Researcher: The target is the peptidase S12 Pab87-related C-terminal domain-containing protein from Flavobacterium sp.

Target sequence: MLRNYTGKYKDNWFGNVNITLENGELRFSSEMSPLLKGVLCYYIDNTFVVKWDERSFDADAFIKFSKDFDGNPDGFVMKAISPETDFSYDFQDLDFKKVK

Starting minibinder: SFYDVVKEAAKRIVEKYSDILSSFTLAEIGDGVYRVILYDENGLAVYLVKIRDLSEDERKKGVEVSVMPLQPEYKKLAREIKETLKEIAEELRR

Folding the sequences together gives this model.
């Protein structure tokens, strides 16, 4: 189940993100920004919270996956959890599609 | 052209914040959409910027700017950079 979320996802602005499964936890890793890496914590439905390993970002965000016609994850969008993060990080402008 | 607007706006931001920024790269990533990466003096990418032309017709004038700080120590300035880029780009677009 969690393995279905794994793969490479691309946003034209932000570039590539790898979603991997490590010790039963999904992880987020940005190719362009190595410090933007963290764990995905389940929230509800197809939505997770990414909690960055570098806590000084203070920029935890929702990640909501979309699914294709067959029910497989094919992309995700993000948004800030807190208003303070929203001032500094425009997560809502990201739109990732899974790379085939 | 909007490309020239974005290029000049990026030049001015690097000049204004030359105490932390030294260079930029620019790429068109969609119709009227540009990615700008701002680098510090060591060549480290510190801000990822998207600048989008909002003109859908001649009655709408606007530029949308999105910013992502790539290092935690640079997040405090991100809003100021975003707002300044928007102002510069809108001014140049006229």
């Amino acid at each position: 189940m969690l393995r279905n979320y794994t793969g490479k996802y691309k946003d034209n602005w932000f570039g590539n993100v790898n979603i991997t499964l490590e010790n039963g936890e999904l992880r987020f890793s940005s190719e362009m920004s190595p410090l933007l890496k963290g764990v995905l914590c389940y929230y509800i439905d197809n939505t997770f919270v990414v909690k960055w390993d570098e806590r000084s970002f203070d920029a935890d965000a929702f990640i909501k996956f979309s699914k294709d016609f067959d029910g497989n994850p094919d992309g995700f969008v993000m948004k800030a959890i807190s208003p303070e993060t929203d001032f500094s990080y425009d997560f809502q402008d990201l739109d990732f599609k899974k790379v085939k | 052209s909007f490309y020239d607007v974005v290029k000049e706006a990026a030049k001015r931001i690097v000049e204004k914040y030359s105490d932390i920024l030294s260079s930029f790269t620019l790429a068109e990533i969609g119709d009227g959409v540009y990615r700008v990466i701002l680098y510090d003096e060591n060549g480290l990418a510190v801000y990822l910027v998207k600048i989008r032309d909002l003109s859908e017709d001649e009655r709408k004038k606007g530029v949308e700017v999105s910013v992502m700080p790539l290092q935690p120590e640079y997040k405090k300035l991100a809003r100021e950079i975003k707002e300044t880029l928007k102002e510069i780009a809108e001014e140049l677009r006229r």

Modeller: Every structure and binding outcome here is a computed prediction, not a measurement.

Researcher: What is the expected effect of mutating the binder's isoleucine 29 to valine and leucine 48 to glutamate?

Modeller: Predicted binding falls sharply, and no reliable complex emerges. Both original strand residues touch target Trp13, and Leu48 also meets Phe14 and Met32. A charge probably suits that hydrophobic patch poorly, though the shorter valine may contribute.

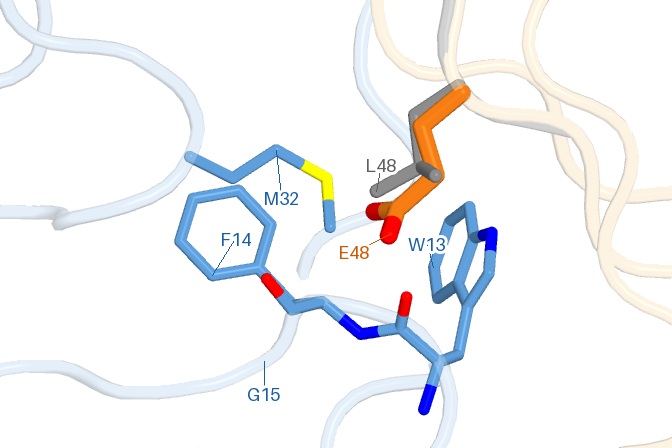
Leucine 48 to glutamate, overlaid on the earlier pose near Trp13, Phe14 and Met32, with the old side chain gray, the new orange and target residues blue. Each close-up shows one of several predicted models, with close polar atoms joined by dashes; the text follows the consensus of the predictions, so the two can differ.

Researcher: Does arginine 35 to alanine, with alanine 89 to valine, outperform the running best?

Modeller: No, it is predicted to underperform. Arg35 lies against target Trp13, which alanine hardly reaches. Helix position 89 makes no lasting target contact either way, so lost tryptophan coverage is the likelier cause.

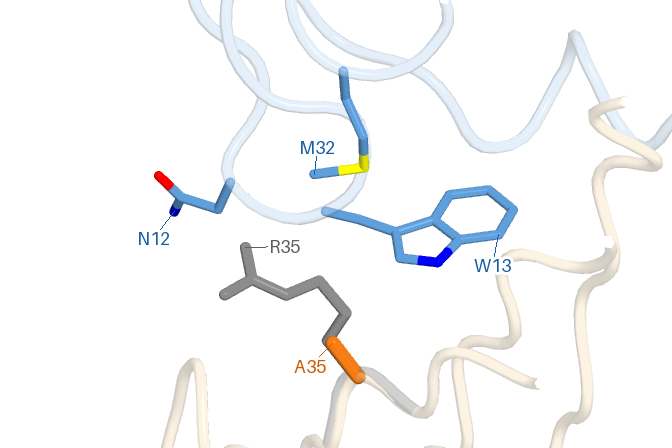
Arginine 35 to alanine near target Asn12, Trp13 and Met32.

Researcher: Do methionine 68 to tryptophan and glutamine 71 to methionine make the association less stable?

Modeller: Yes, much less stable in the model. Trp68 adds target Phe14 and Leu36 to methionine's contacts, and loop residue Met71 settles against target Leu35. But binder Val67 loses its backbone pairing with target Asp90, suggesting that extra bulk displaces the strand.

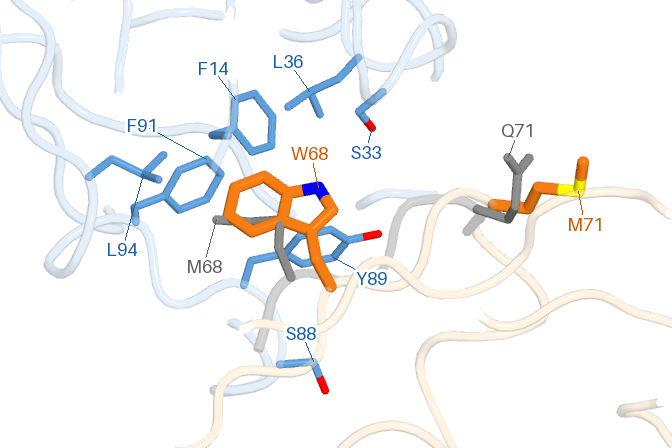
Methionine 68 to tryptophan and glutamine 71 to methionine near target Phe14, Leu36 and Tyr89.

Researcher: What should alanine 45 to proline do?

Modeller: It is expected to enhance binding, and this candidate becomes the running best. Alanine has no stable contact, whereas proline rests on target Met32 and Pro34 and may stiffen its loop. Binder Leu70 and Gln71 also gain contacts with target Met32 and Leu35, respectively.

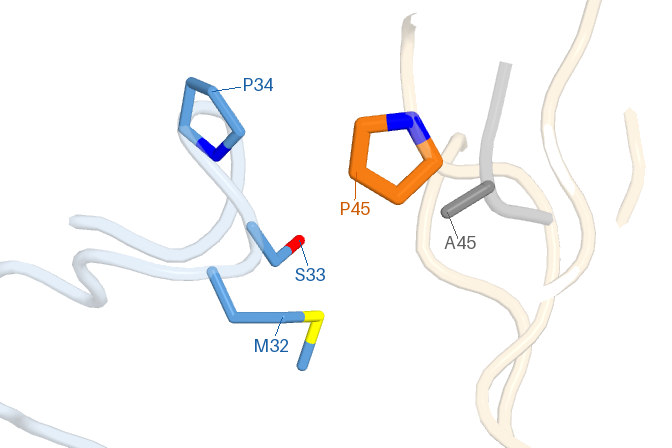
Alanine 45 to proline beside target Met32, Ser33 and Pro34.

Researcher: Does leucine 48 to glutamine, with lysine 75 to arginine, beat that design?

Modeller: No, predicted binding is weaker. Gln48 hydrogen-bonds to the backbone of target Trp13 and Phe14 but leaves Met32, and binder Pro45 loses its contacts. Arg75, on the second helix, keeps lysine's backbone bonds to target Ser56 and Phe57. The new polar contacts seem not to replace hydrophobic packing.

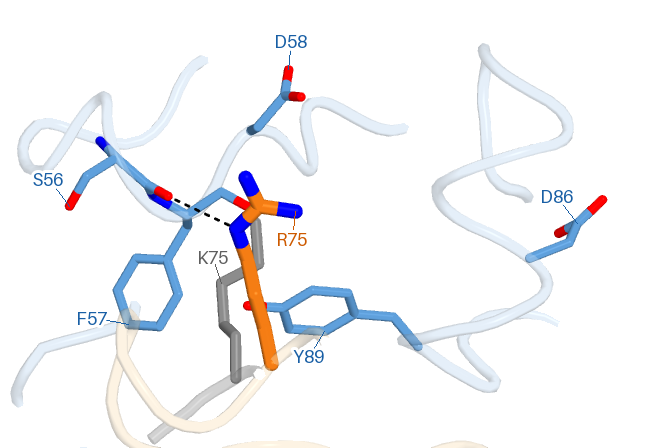
Lysine 75 to arginine near target Ser56, Phe57 and Tyr89.

Researcher: Do proline 72 to arginine and lysine 75 to phenylalanine destabilize the complex?

Modeller: Yes, the predicted loss is large. Arg72 forms a salt bridge with target Glu54 but gives up the loop's packing on Ser56 and Phe57. Phe75 finds hydrophobic neighbours but cannot donate lysine's hydrogen bonds. Either change could be responsible.

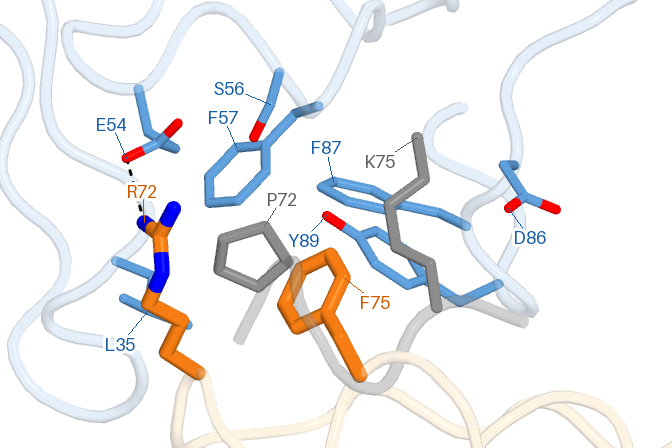
Proline 72 to arginine and lysine 75 to phenylalanine near target Glu54, Ser56 and Phe57.

Researcher: What is expected from asparagine 42 to aspartate with serine 66 to lysine?

Modeller: Stronger predicted binding, so both mutations join Pro45 in the running best. Strand residue Ser66 hydrogen-bonds to target Asp90; lysine instead lies against Trp13 and forms a salt bridge with Asp93. Loop position 42 stays clear of the target, making lysine the more plausible contributor.

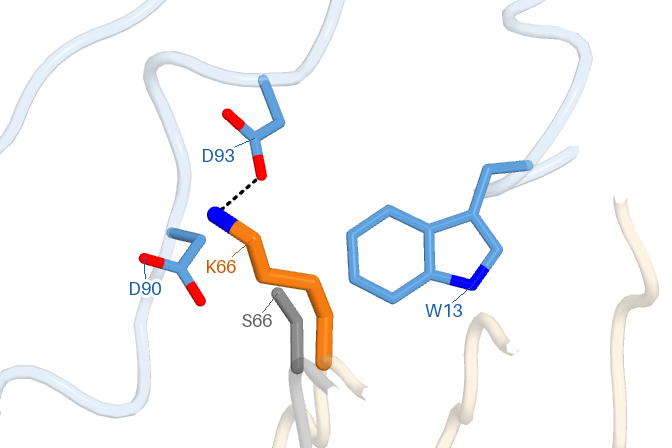
Serine 66 to lysine near target Trp13, Asp90 and Asp93.

Researcher: Is methionine 68 to alanine, with alanine 78 to glutamate, an improvement?

Modeller: No, it is predicted to underperform badly. Met68 spans target Trp13, Phe14 and Tyr89, while alanine reaches only Trp13. On the helix, Glu78 brings negative charge near target Asp86. Lost packing and repulsion may both matter.

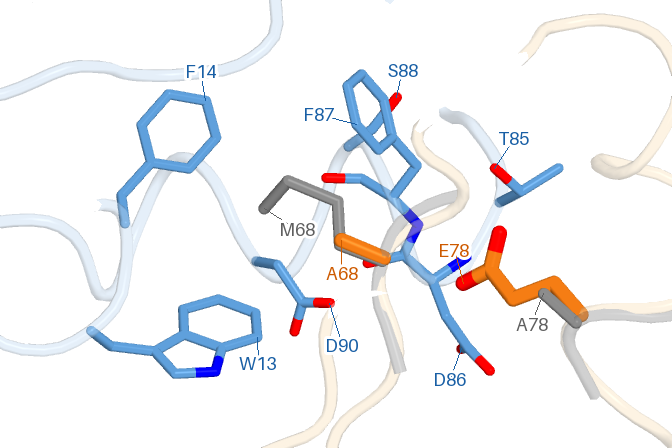
Methionine 68 to alanine and alanine 78 to glutamate near target Trp13, Phe14 and Asp86.

Researcher: Does proline 69 to glutamine loosen the association?

Modeller: Yes, the modelled association is less stable. Pro69 sits against target Ser88 and Tyr89, with a backbone hydrogen bond to the latter; glutamine merely grazes Phe57. Binder Met68 and Lys75 also lose Tyr89, so proline probably holds this strand end in shape.

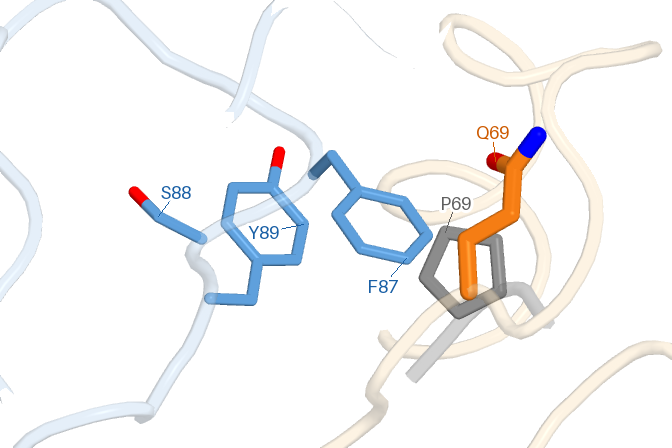
Proline 69 to glutamine near target Phe87, Ser88 and Tyr89.

Researcher: How should leucine 48 to tyrosine and valine 49 to isoleucine affect binding?

Modeller: They are expected to diminish it greatly, with no dependable docking arrangement. Leu48's hydrophobic patch may be too tight for tyrosine, or isoleucine may disturb the strand where Val49's backbone bonds to target Trp13.

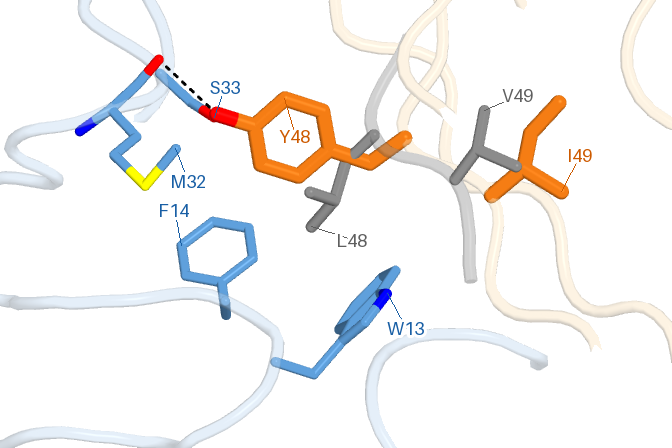
Leucine 48 to tyrosine and valine 49 to isoleucine near target Trp13, Phe14 and Met32.

Researcher: Does serine 18 to glycine outperform the running best?

Modeller: No, predicted performance is on par, so serine stays. Neither residue engages the target from this loop.

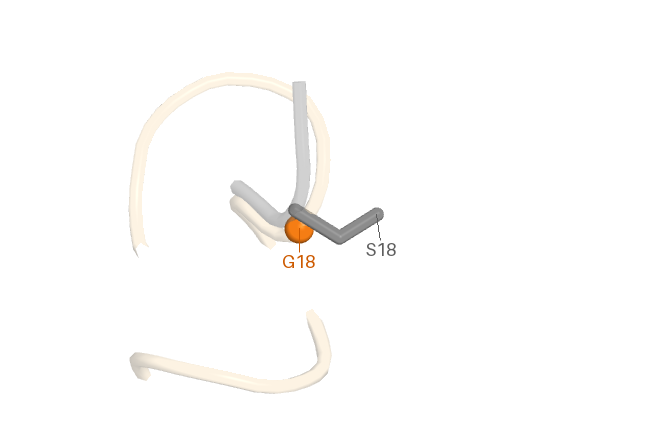
Serine 18 to glycine, with no target residue close enough to draw.

Researcher: Do leucine 70 to isoleucine and lysine 75 to tyrosine weaken the association?

Modeller: Yes, markedly in the prediction. Leu70 nestles against target Met32 and Ser33, which isoleucine only brushes. Tyr75 loses the backbone bonds to target Ser56 and Phe57, as phenylalanine does. Both footholds slip, so neither mutation alone can be blamed.

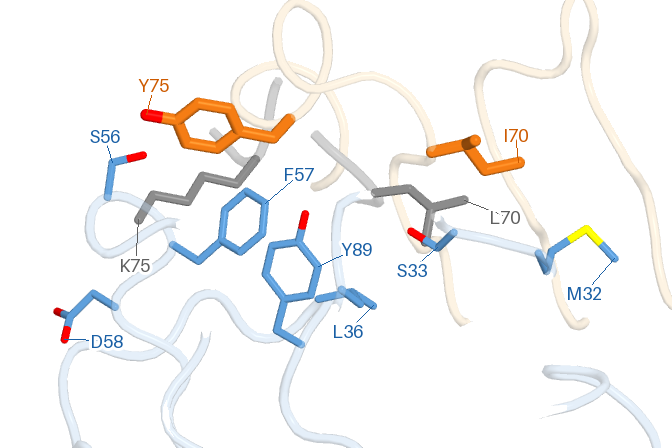
Leucine 70 to isoleucine and lysine 75 to tyrosine near target Met32, Ser56 and Phe57.

Researcher: What is the expected effect of lysine 66 to alanine?

Modeller: Binding is expected to diminish. Alanine loses the salt bridge to target Asp93 and scarcely meets Trp13. This lone mutation supports a role for lysine's reach and charge in the earlier gain.

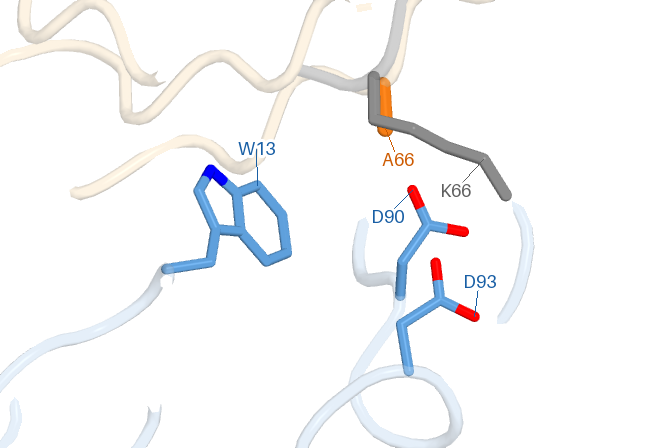
Lysine 66 to alanine near target Trp13, Asp90 and Asp93.

Researcher: Does lysine 7 to arginine, with tyrosine 34 to methionine, surpass the running best?

Modeller: No, predicted binding is about the same, and neither is kept. These positions, on the first helix and second strand, have no persistent target contact before or after.

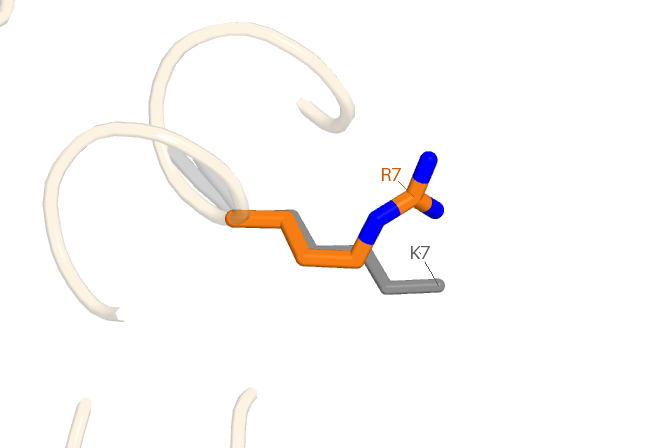
Lysine 7 to arginine, with no target residue in drawing range.

Researcher: Do isoleucine 37 to valine and leucine 48 to isoleucine make the complex less stable?

Modeller: Yes, far less stable as modelled. Shortening strand residue 37 nearly removes its contact with target Met32, and Ile48 keeps Trp13 but loses Phe14 and Met32. Binder Pro45 and Leu70 leave Met32 too. Shape appears to matter as well as hydrophobicity.

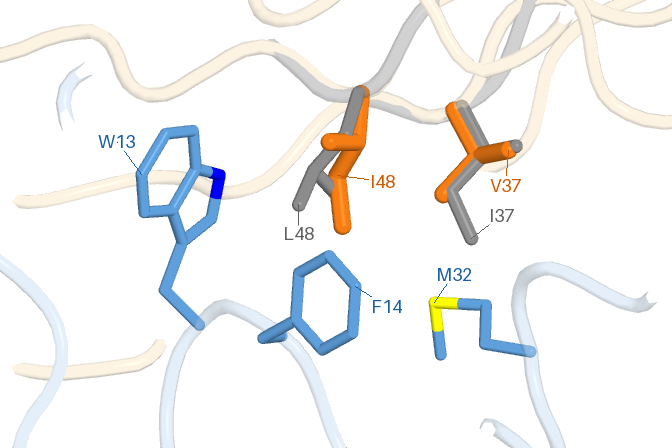
Isoleucine 37 to valine and leucine 48 to isoleucine near target Trp13, Phe14 and Met32.

Researcher: What should proline 45 to glycine with lysine 75 to arginine do?

Modeller: Predicted binding drops steeply. Glycine abandons target Met32 and Pro34 and probably loosens the loop. Arg75 preserves the backbone bonds but trades packing on target Tyr89 for Phe57, so it may share responsibility.

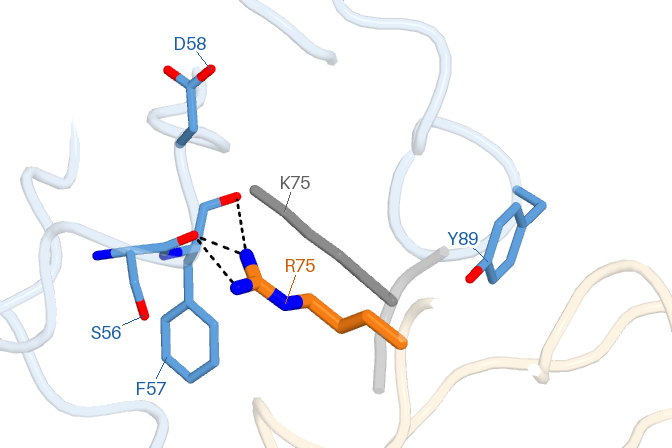
Lysine 75 to arginine near target Ser56, Phe57 and Tyr89.

Researcher: Which design is best overall, and what does this target want?

Modeller: The candidate carrying Asp42, Pro45 and Lys66 is predicted to bind best, improving on the start with a confidently modelled interface.

Final sequence: SFYDVVKEAAKRIVEKYSDILSSFTLAEIGDGVYRVILYDEDGLPVYLVKIRDLSEDERKKGVEVKVMPLQPEYKKLAREIKETLKEIAEELRR

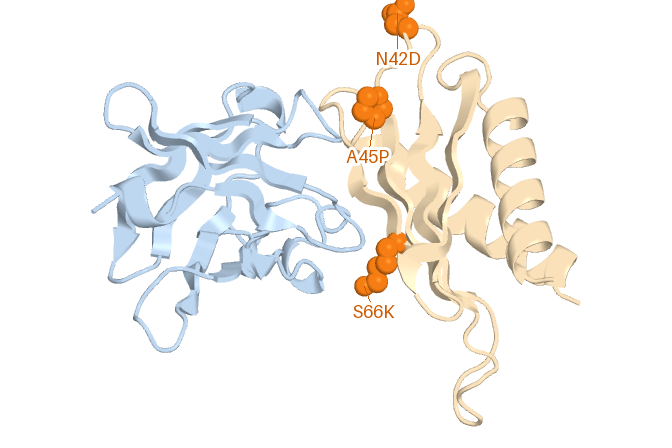
The final complex, with the target pale blue, the binder pale orange and side chains differing from the start as orange spheres.

The predictions favor closely fitted hydrophobic side chains over target Trp13, Phe14, Met32 and Tyr89, supplied by binder Ile29, Ile37, Leu48, Met68 and Leu70, with Arg35 also covering Trp13. They favor prolines at binder positions 45 and 69, against target Pro34 and Tyr89, and probably at 72. Binder Lys66 suits target Asp93, while Lys75 donates hydrogen bonds to the backbone of target Ser56 and Phe57.

They discourage polar or reshaped side chains at binder position 48, much larger or smaller ones at 68, aromatics at 75 and negative charge near target Asp86, although each of those lessons rests on paired mutations.